The target was a bacterial DUF4258 domain-containing protein.

Target sequence: MNDIVAIVKKIKNRQYEFSKHAVDQTISRDISVSEVEQAISDNAVIIEDYPNDKYGPSCLILGYTQNGRPLHIQCSYPSRWLIKIITLYQPNPELWLENRVRKSK

Starting nanobody, numbered sequentially along the chain: QVQLQESGGGLVQAGGSLRLSCVASGRSISNHTMVWFRQAPGKERKFVAAINSRGTDYAESVKGRFTISRDNAKNTVHLQMNSLKPEDTAVYYCHSSNPPRGEYYWGKGTQVTVSS

This is the structural model for those sequences.
């Protein structure tokens, strides 16, 4: 219940770090740090849960930038001192229905 | 394998209420993300509400009127729909996802018709 609120708070306080993979994705996908901070805001929601992820427990967040750009951001849960941003991308509408559920196969 | 069956749809006057159920069989959905979508005639499926272990979320058009809930003992998800409007008329579909297993399922839908 409080996980998204805690994640948003940590992002606002700059208590996060990017994985090396996520840094590469910001460059190749043209996603700025500012856009990440805009997307992980009061309207952000956790849309998938990955309790057994290889990087530890993590989740997928759906959020929108100021200009309405949808972003998917995978990050660790807020029990860590720093939230780790693991991967990020703009959801492909061919693969995602309304940016929220996967269109199978 | 999970099979989803929606029920509780019907014809109702504007301002009325309906309670939809989505019963899952085959496997527990207690750790699944469960989503309601709706599809009006000639339109795309649109997000309505979602529930997972981390909370709930609603489309702006239904906030304050609809409530999603889960009954794990009955392997069922509900959508309580209050203050219904003609624009809520649609087929309502239940969707279940379990990303760690790569499993995603749709129900067959239940018709909701709101007359003015």

All structures and outcomes were computed, not measured, with each effect found by comparing modelled interfaces.

The first step combined two replacements, D57G and Y104T. The binder's Asp57, in CDR2, had formed a salt bridge with target Arg100, while Tyr104, in CDR3, had packed against and hydrogen-bonded to target Arg102. The variant's predicted affinity was far lower than that of the incumbent, the best design so far. It could not be placed reliably on the target, and either replacement might have been responsible.

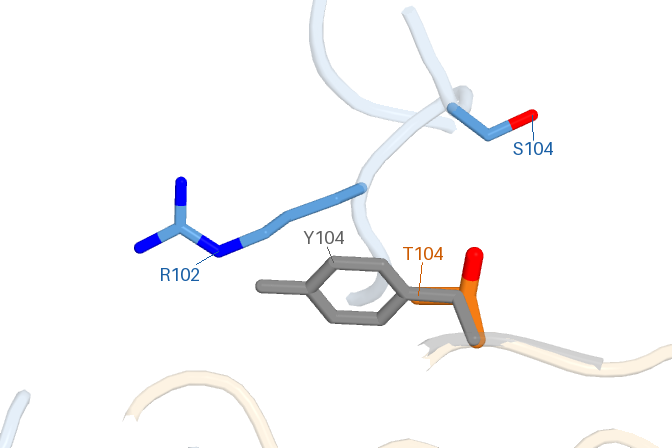
Y104T overlaid on the earlier pose near target Arg102 and Ser104, with the old side chain gray, the new one orange and target residues blue. The close-ups each come from a single predicted structure, whose polar contacts are dashed; the text goes by what most predictions agree on, which may be fewer bonds.

The second step made S53R and R54Y in CDR2. Ser53 had only grazed target Asp49. Arg54 had formed salt bridges with target Asp3 and Asp49, packed on Ile46 and Tyr77, and hydrogen-bonded to Tyr77. This variant was predicted to bind far more tightly and became the incumbent.

Arg53 took over the Asp49 salt bridge and the Tyr77 hydrogen bond. Tyr54 lay against target Asp3, Ile46 and Asp49, hydrogen-bonding to Asp49 and, through a backbone contact, to Asn2. The binder's framework residues Phe37, Arg45 and Trp106 gained packing on target Glu98, Leu97 and Val101, respectively. The pair probably worked by keeping a positive charge at this acidic patch while adding a ring to cover it.

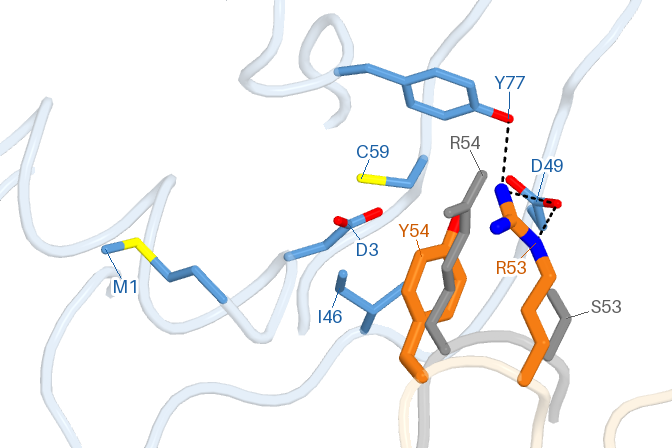
S53R and R54Y near target Asp3, Ile46, Asp49 and Tyr77.

Next came Y54W and Y104K, replacing the tyrosine on the acidic patch and the one against target Arg102. Binding was expected to be weaker than the incumbent's. Trp54 reached target Tyr77 and Pro78 but lost the bond to Asn2. Lys104 left Arg102 for the backbone of target Lys103, and the binder's Arg45 and Trp106 lost their recently gained packing. Lysine may have been ill-suited to this basic stretch, though its effect was not isolated.

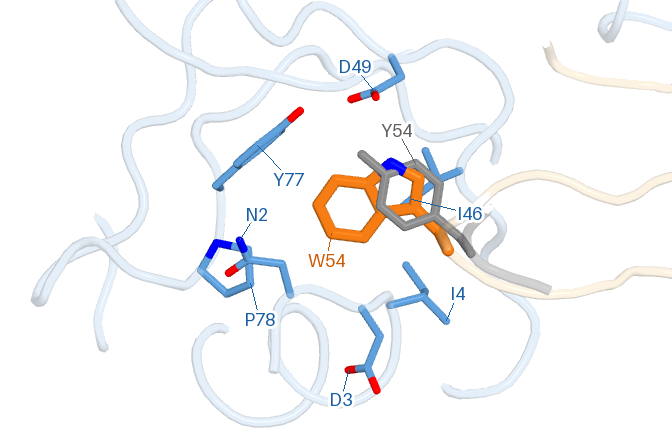
Y54W near target Asp3, Ile46, Asp49, Tyr77 and Pro78.

Y104F alone removed the hydroxyl from the ring touching target Arg102. One would have expected this variant to bind about as tightly as the incumbent, which was retained. Phe104 packed on target Ser104 and Lys105 instead, suggesting that the hydrogen bond to Arg102 was dispensable.

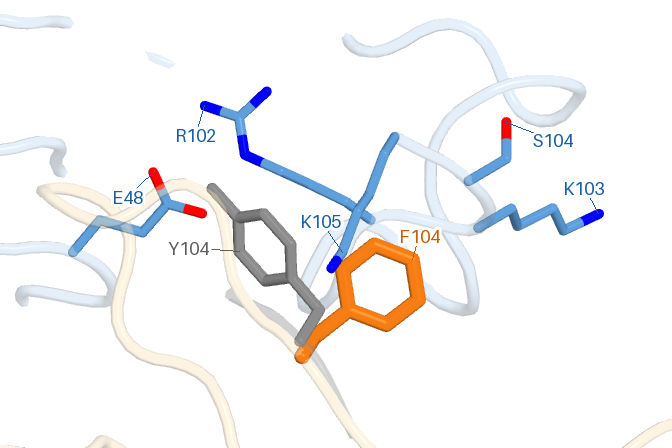
Y104F near target Arg102, Ser104 and Lys105.

The fifth step paired R53P with Y54R, changing both residues that engaged target Asp49. The modelled affinity was much lower than the incumbent's. Arg54 recovered its original salt bridges, but Pro53 made no lasting contact. An arginine at 54 apparently could not replace the arginine and tyrosine together, and proline may also have strained the loop.

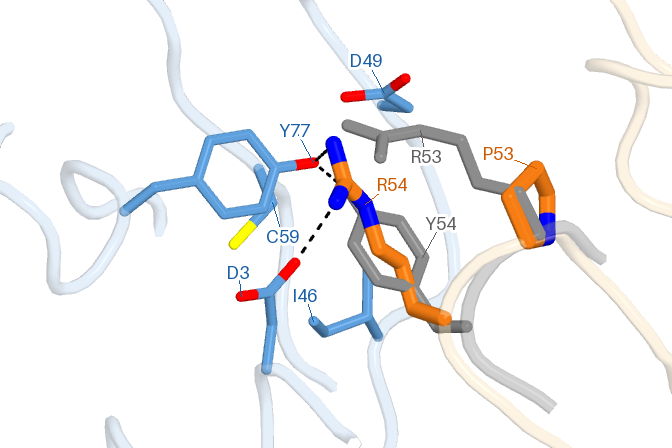
R53P and Y54R near target Asp3, Ile46, Asp49 and Tyr77.

N52G removed the CDR2 side chain that hydrogen-bonded to the backbone of target Ile46. The variant was predicted to bind far less tightly than the incumbent, and no dependable binding position emerged. Asn52 probably anchored the loop to the target's strand, which glycine has no side chain to do.

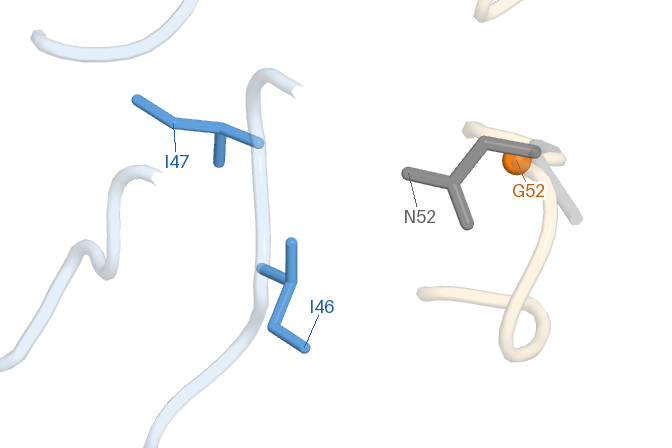
N52G overlaid on the earlier pose near target Ile46 and Ile47.

R53S was then tried with P100K. Arg53 had bonded to target Asp49 and Tyr77, whereas Pro100, in CDR3, had only brushed Asp49 and Pro51. For this variant, the expectation was much weaker binding. Ser53 held no contact, Lys100 scarcely reached the target's Asn52, and some framework packing disappeared. Losing the salt bridge was the likelier cause, implying that Tyr54 needed its charged neighbour.

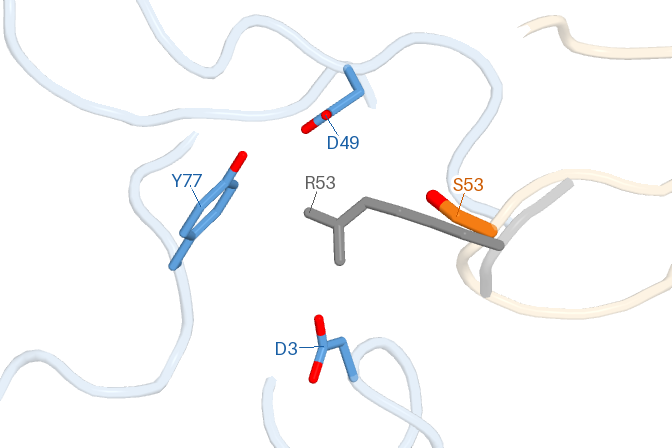
R53S near target Asp3, Asp49 and Tyr77.

The eighth step, N52Y, put an aromatic ring in place of the asparagine bonded to target Ile46. One would have expected far weaker binding than the incumbent's. The binder's placement again became uncertain. Since both glycine and tyrosine had this effect, the site seemed to need asparagine's particular reach and hydrogen bonding.

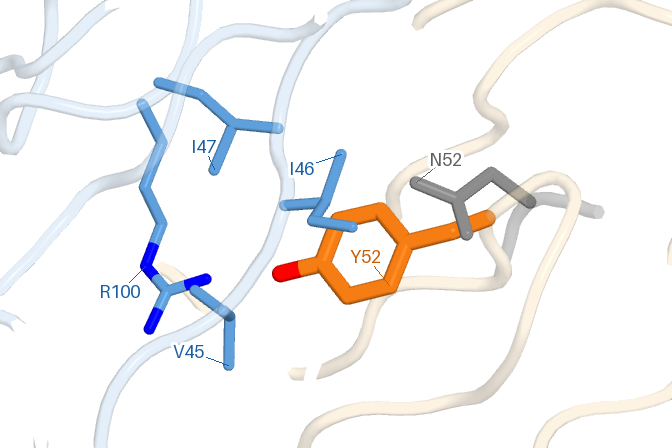
N52Y overlaid on the earlier pose near target Val45, Ile46, Ile47 and Arg100.

H95Y enlarged the CDR3 residue that packed on target Val101. The predicted affinity was far below the incumbent's. Yet Tyr95 kept that packing and added a hydrogen bond to the backbone of target Arg102, so the contacts did not explain the decline.

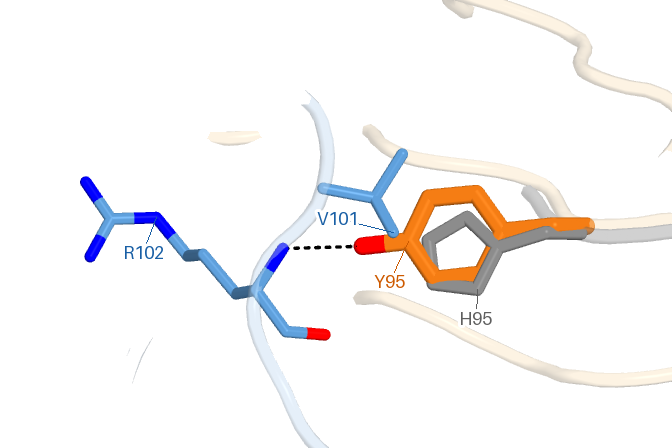
H95Y near target Val101 and Arg102.

The tenth step combined N52W and Y54I, replacing the asparagine bonded to the Ile46 backbone and the tyrosine covering the target's acidic patch. The variant was modelled as binding much less tightly, with no trustworthy arrangement on the target. Losing Asn52 could have sufficed, so little was learned about isoleucine at 54.

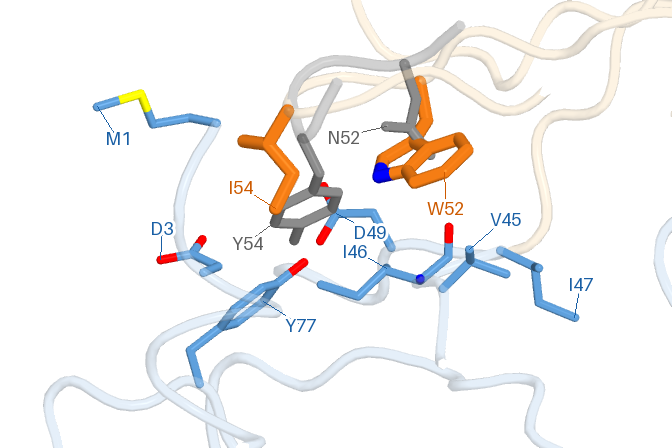
N52W and Y54I near target Asp3, Ile46, Ile47 and Asp49.

D57V changed the aspartate that, in the incumbent, packed on target Val45 and paired with Arg100. Binding was expected to be far weaker, and the complex could not be modelled with confidence. Valine might have suited Val45 but offered nothing to the arginine's charge. This suggested that losing Asp57 could have accounted for the first step's result.

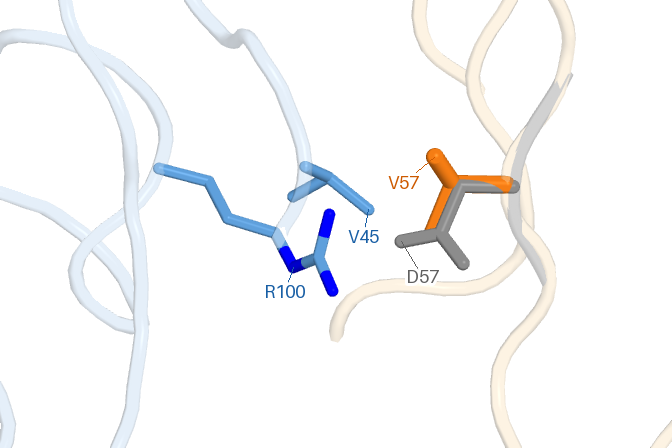
D57V overlaid on the earlier pose near target Val45 and Arg100.

N52Y returned alongside H95N, altering the contacts with target Ile46 and Val101. One would have expected this variant to bind much more weakly than the incumbent. It found no reliable position, but N52Y alone had done the same, leaving the effect of Asn95 unknown.

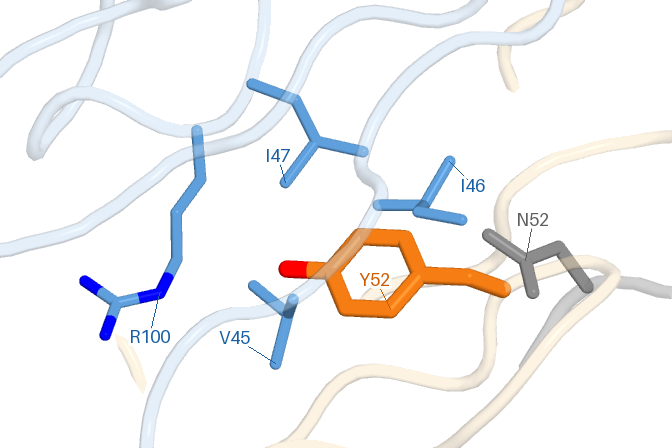
N52Y near target Val45, Ile46, Ile47 and Arg100.

The thirteenth step made D57E and P99A. Asp57 had contacted target Val45 and Arg100, while Pro99, in CDR3, had rested on target Glu48 and Tyr50. The predicted affinity was higher, and the variant became the incumbent. Glu57 kept both the packing and the salt bridge, Ala99 touched only Glu48, and the binder's Val35 and Trp106 lost contact with target Val101. The contacts offered no clear reason for the gain. A longer acid or a more flexible CDR3 might have helped, but the two were not separated.

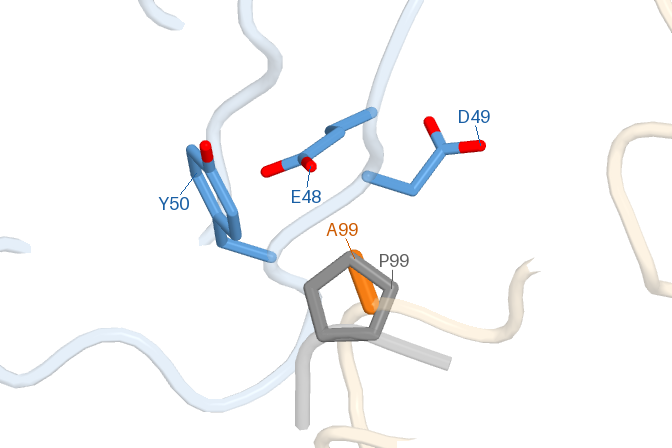
P99A near target Glu48, Asp49 and Tyr50.

T33R lengthened a CDR1 residue that had hardly reached target Ile47. This variant was predicted to bind more tightly and was carried forward as the incumbent. Arg33 packed on Ile47 and hydrogen-bonded to the backbone of target Arg100. These contacts apparently outweighed the cost of bringing two positive side chains close together.

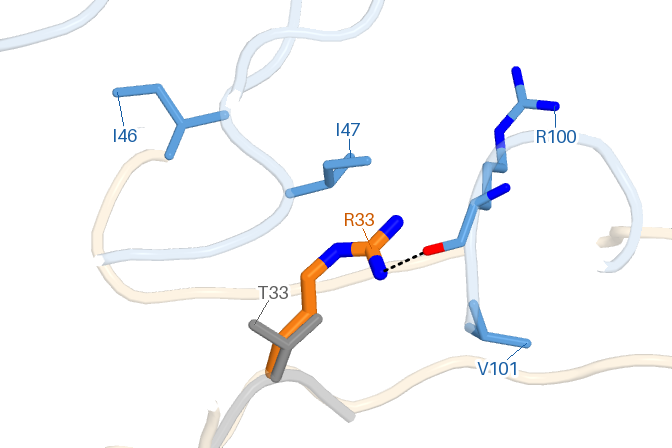
T33R near target Ile47 and Arg100.

R33N and E57D then shortened two side chains that met target Arg100, the first at its backbone and the second through a salt bridge. Expected binding was weaker than the incumbent's. Asp57 kept the salt bridge, but Asn33 lost the backbone bond and only skimmed Ile47. Insufficient reach at 33 was a plausible cause, although the shorter acid may have contributed.

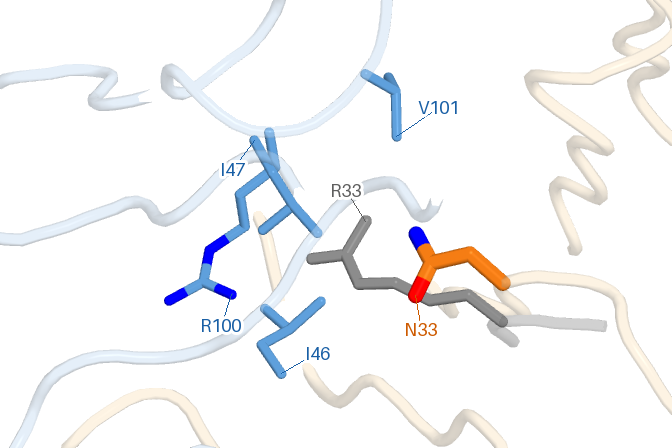
R33N near target Ile47 and Arg100.

The sixteenth step changed the same partners of target Arg100 with R33K and E57N. One would have expected this variant to bind more weakly than the incumbent. Lys33 packed on target Ile47 and bonded to the backbones of Ile47 and Arg100, while Asn57 made a hydrogen bond in place of the salt bridge. Since lysine preserved the contacts at 33, the missing negative charge was the more likely explanation.

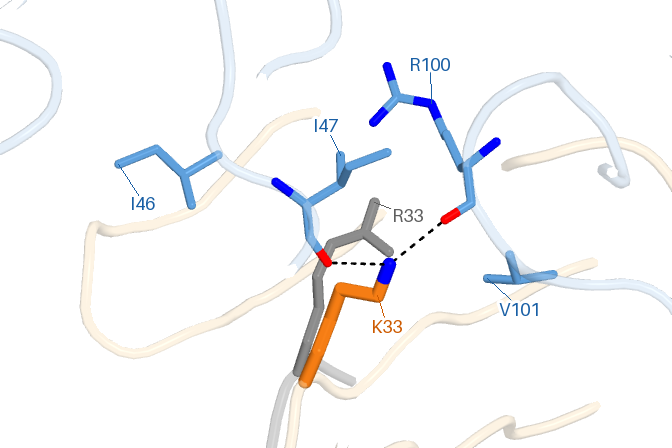
R33K near target Ile47 and Arg100.

A99V and Y104F altered the CDR3 residues packing on target Glu48 and Arg102, respectively. The modelled affinity was about the same, and the incumbent stayed. Val99 added contact with target Tyr50, while Phe104 drew away from Arg102. Either both changes mattered little or they offset each other.

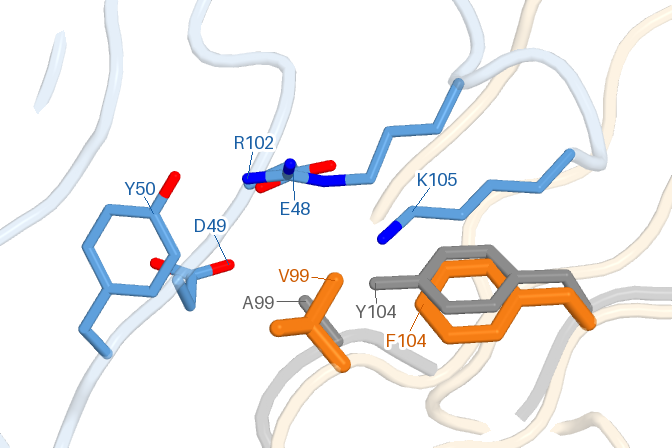
A99V and Y104F near target Glu48, Tyr50 and Arg102.

H32Y replaced a CDR1 histidine that had no consistent contact with the target. The variant was predicted to bind about as tightly as the incumbent and was not adopted. Tyr32 also stayed clear of the target, which probably explained the lack of effect.

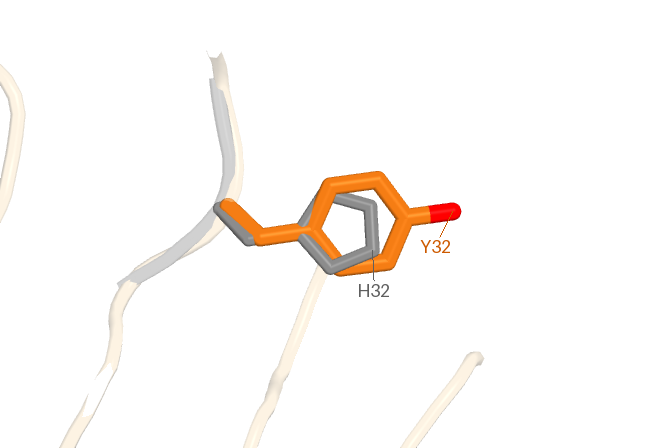
H32Y, with no target residue close enough to be drawn.

The best design carried T33R, S53R, R54Y, D57E and P99A. Its interface was modelled with confidence, and it was predicted to bind far more tightly than the starting nanobody.

Final sequence: QVQLQESGGGLVQAGGSLRLSCVASGRSISNHRMVWFRQAPGKERKFVAAINRYGTEYAESVKGRFTISRDNAKNTVHLQMNSLKPEDTAVYYCHSSNAPRGEYYWGKGTQVTVSS

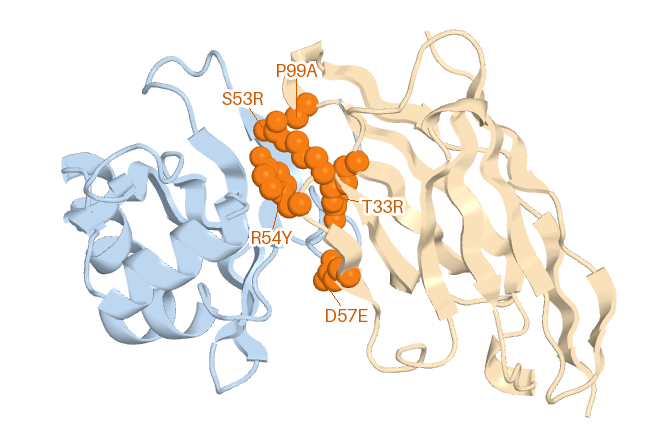
The final complex, with the target pale blue, the binder pale orange and the side chains that differ from the start as orange spheres.

For this target, the predictions favored a binder built around CDR2: asparagine at 52 for the backbone of target Ile46, arginine at 53 with tyrosine at 54 for the patch around Asp3 and Asp49, and an acid at 57 for Arg100. They also favored a long side chain at 33, with arginine reaching target Ile47 and the Arg100 backbone, and histidine at 95 against Val101. The binder's Phe37, Arg45, Phe47 and Trp106 supported the interface along target Leu97 to Val101, though they were never varied.

There was more latitude at binder position 32, at 99 for small nonpolar residues, and at 104 for tyrosine or phenylalanine. The predictions argued against replacing Asn52, removing the charge at 53 or 57, or putting tyrosine at 95.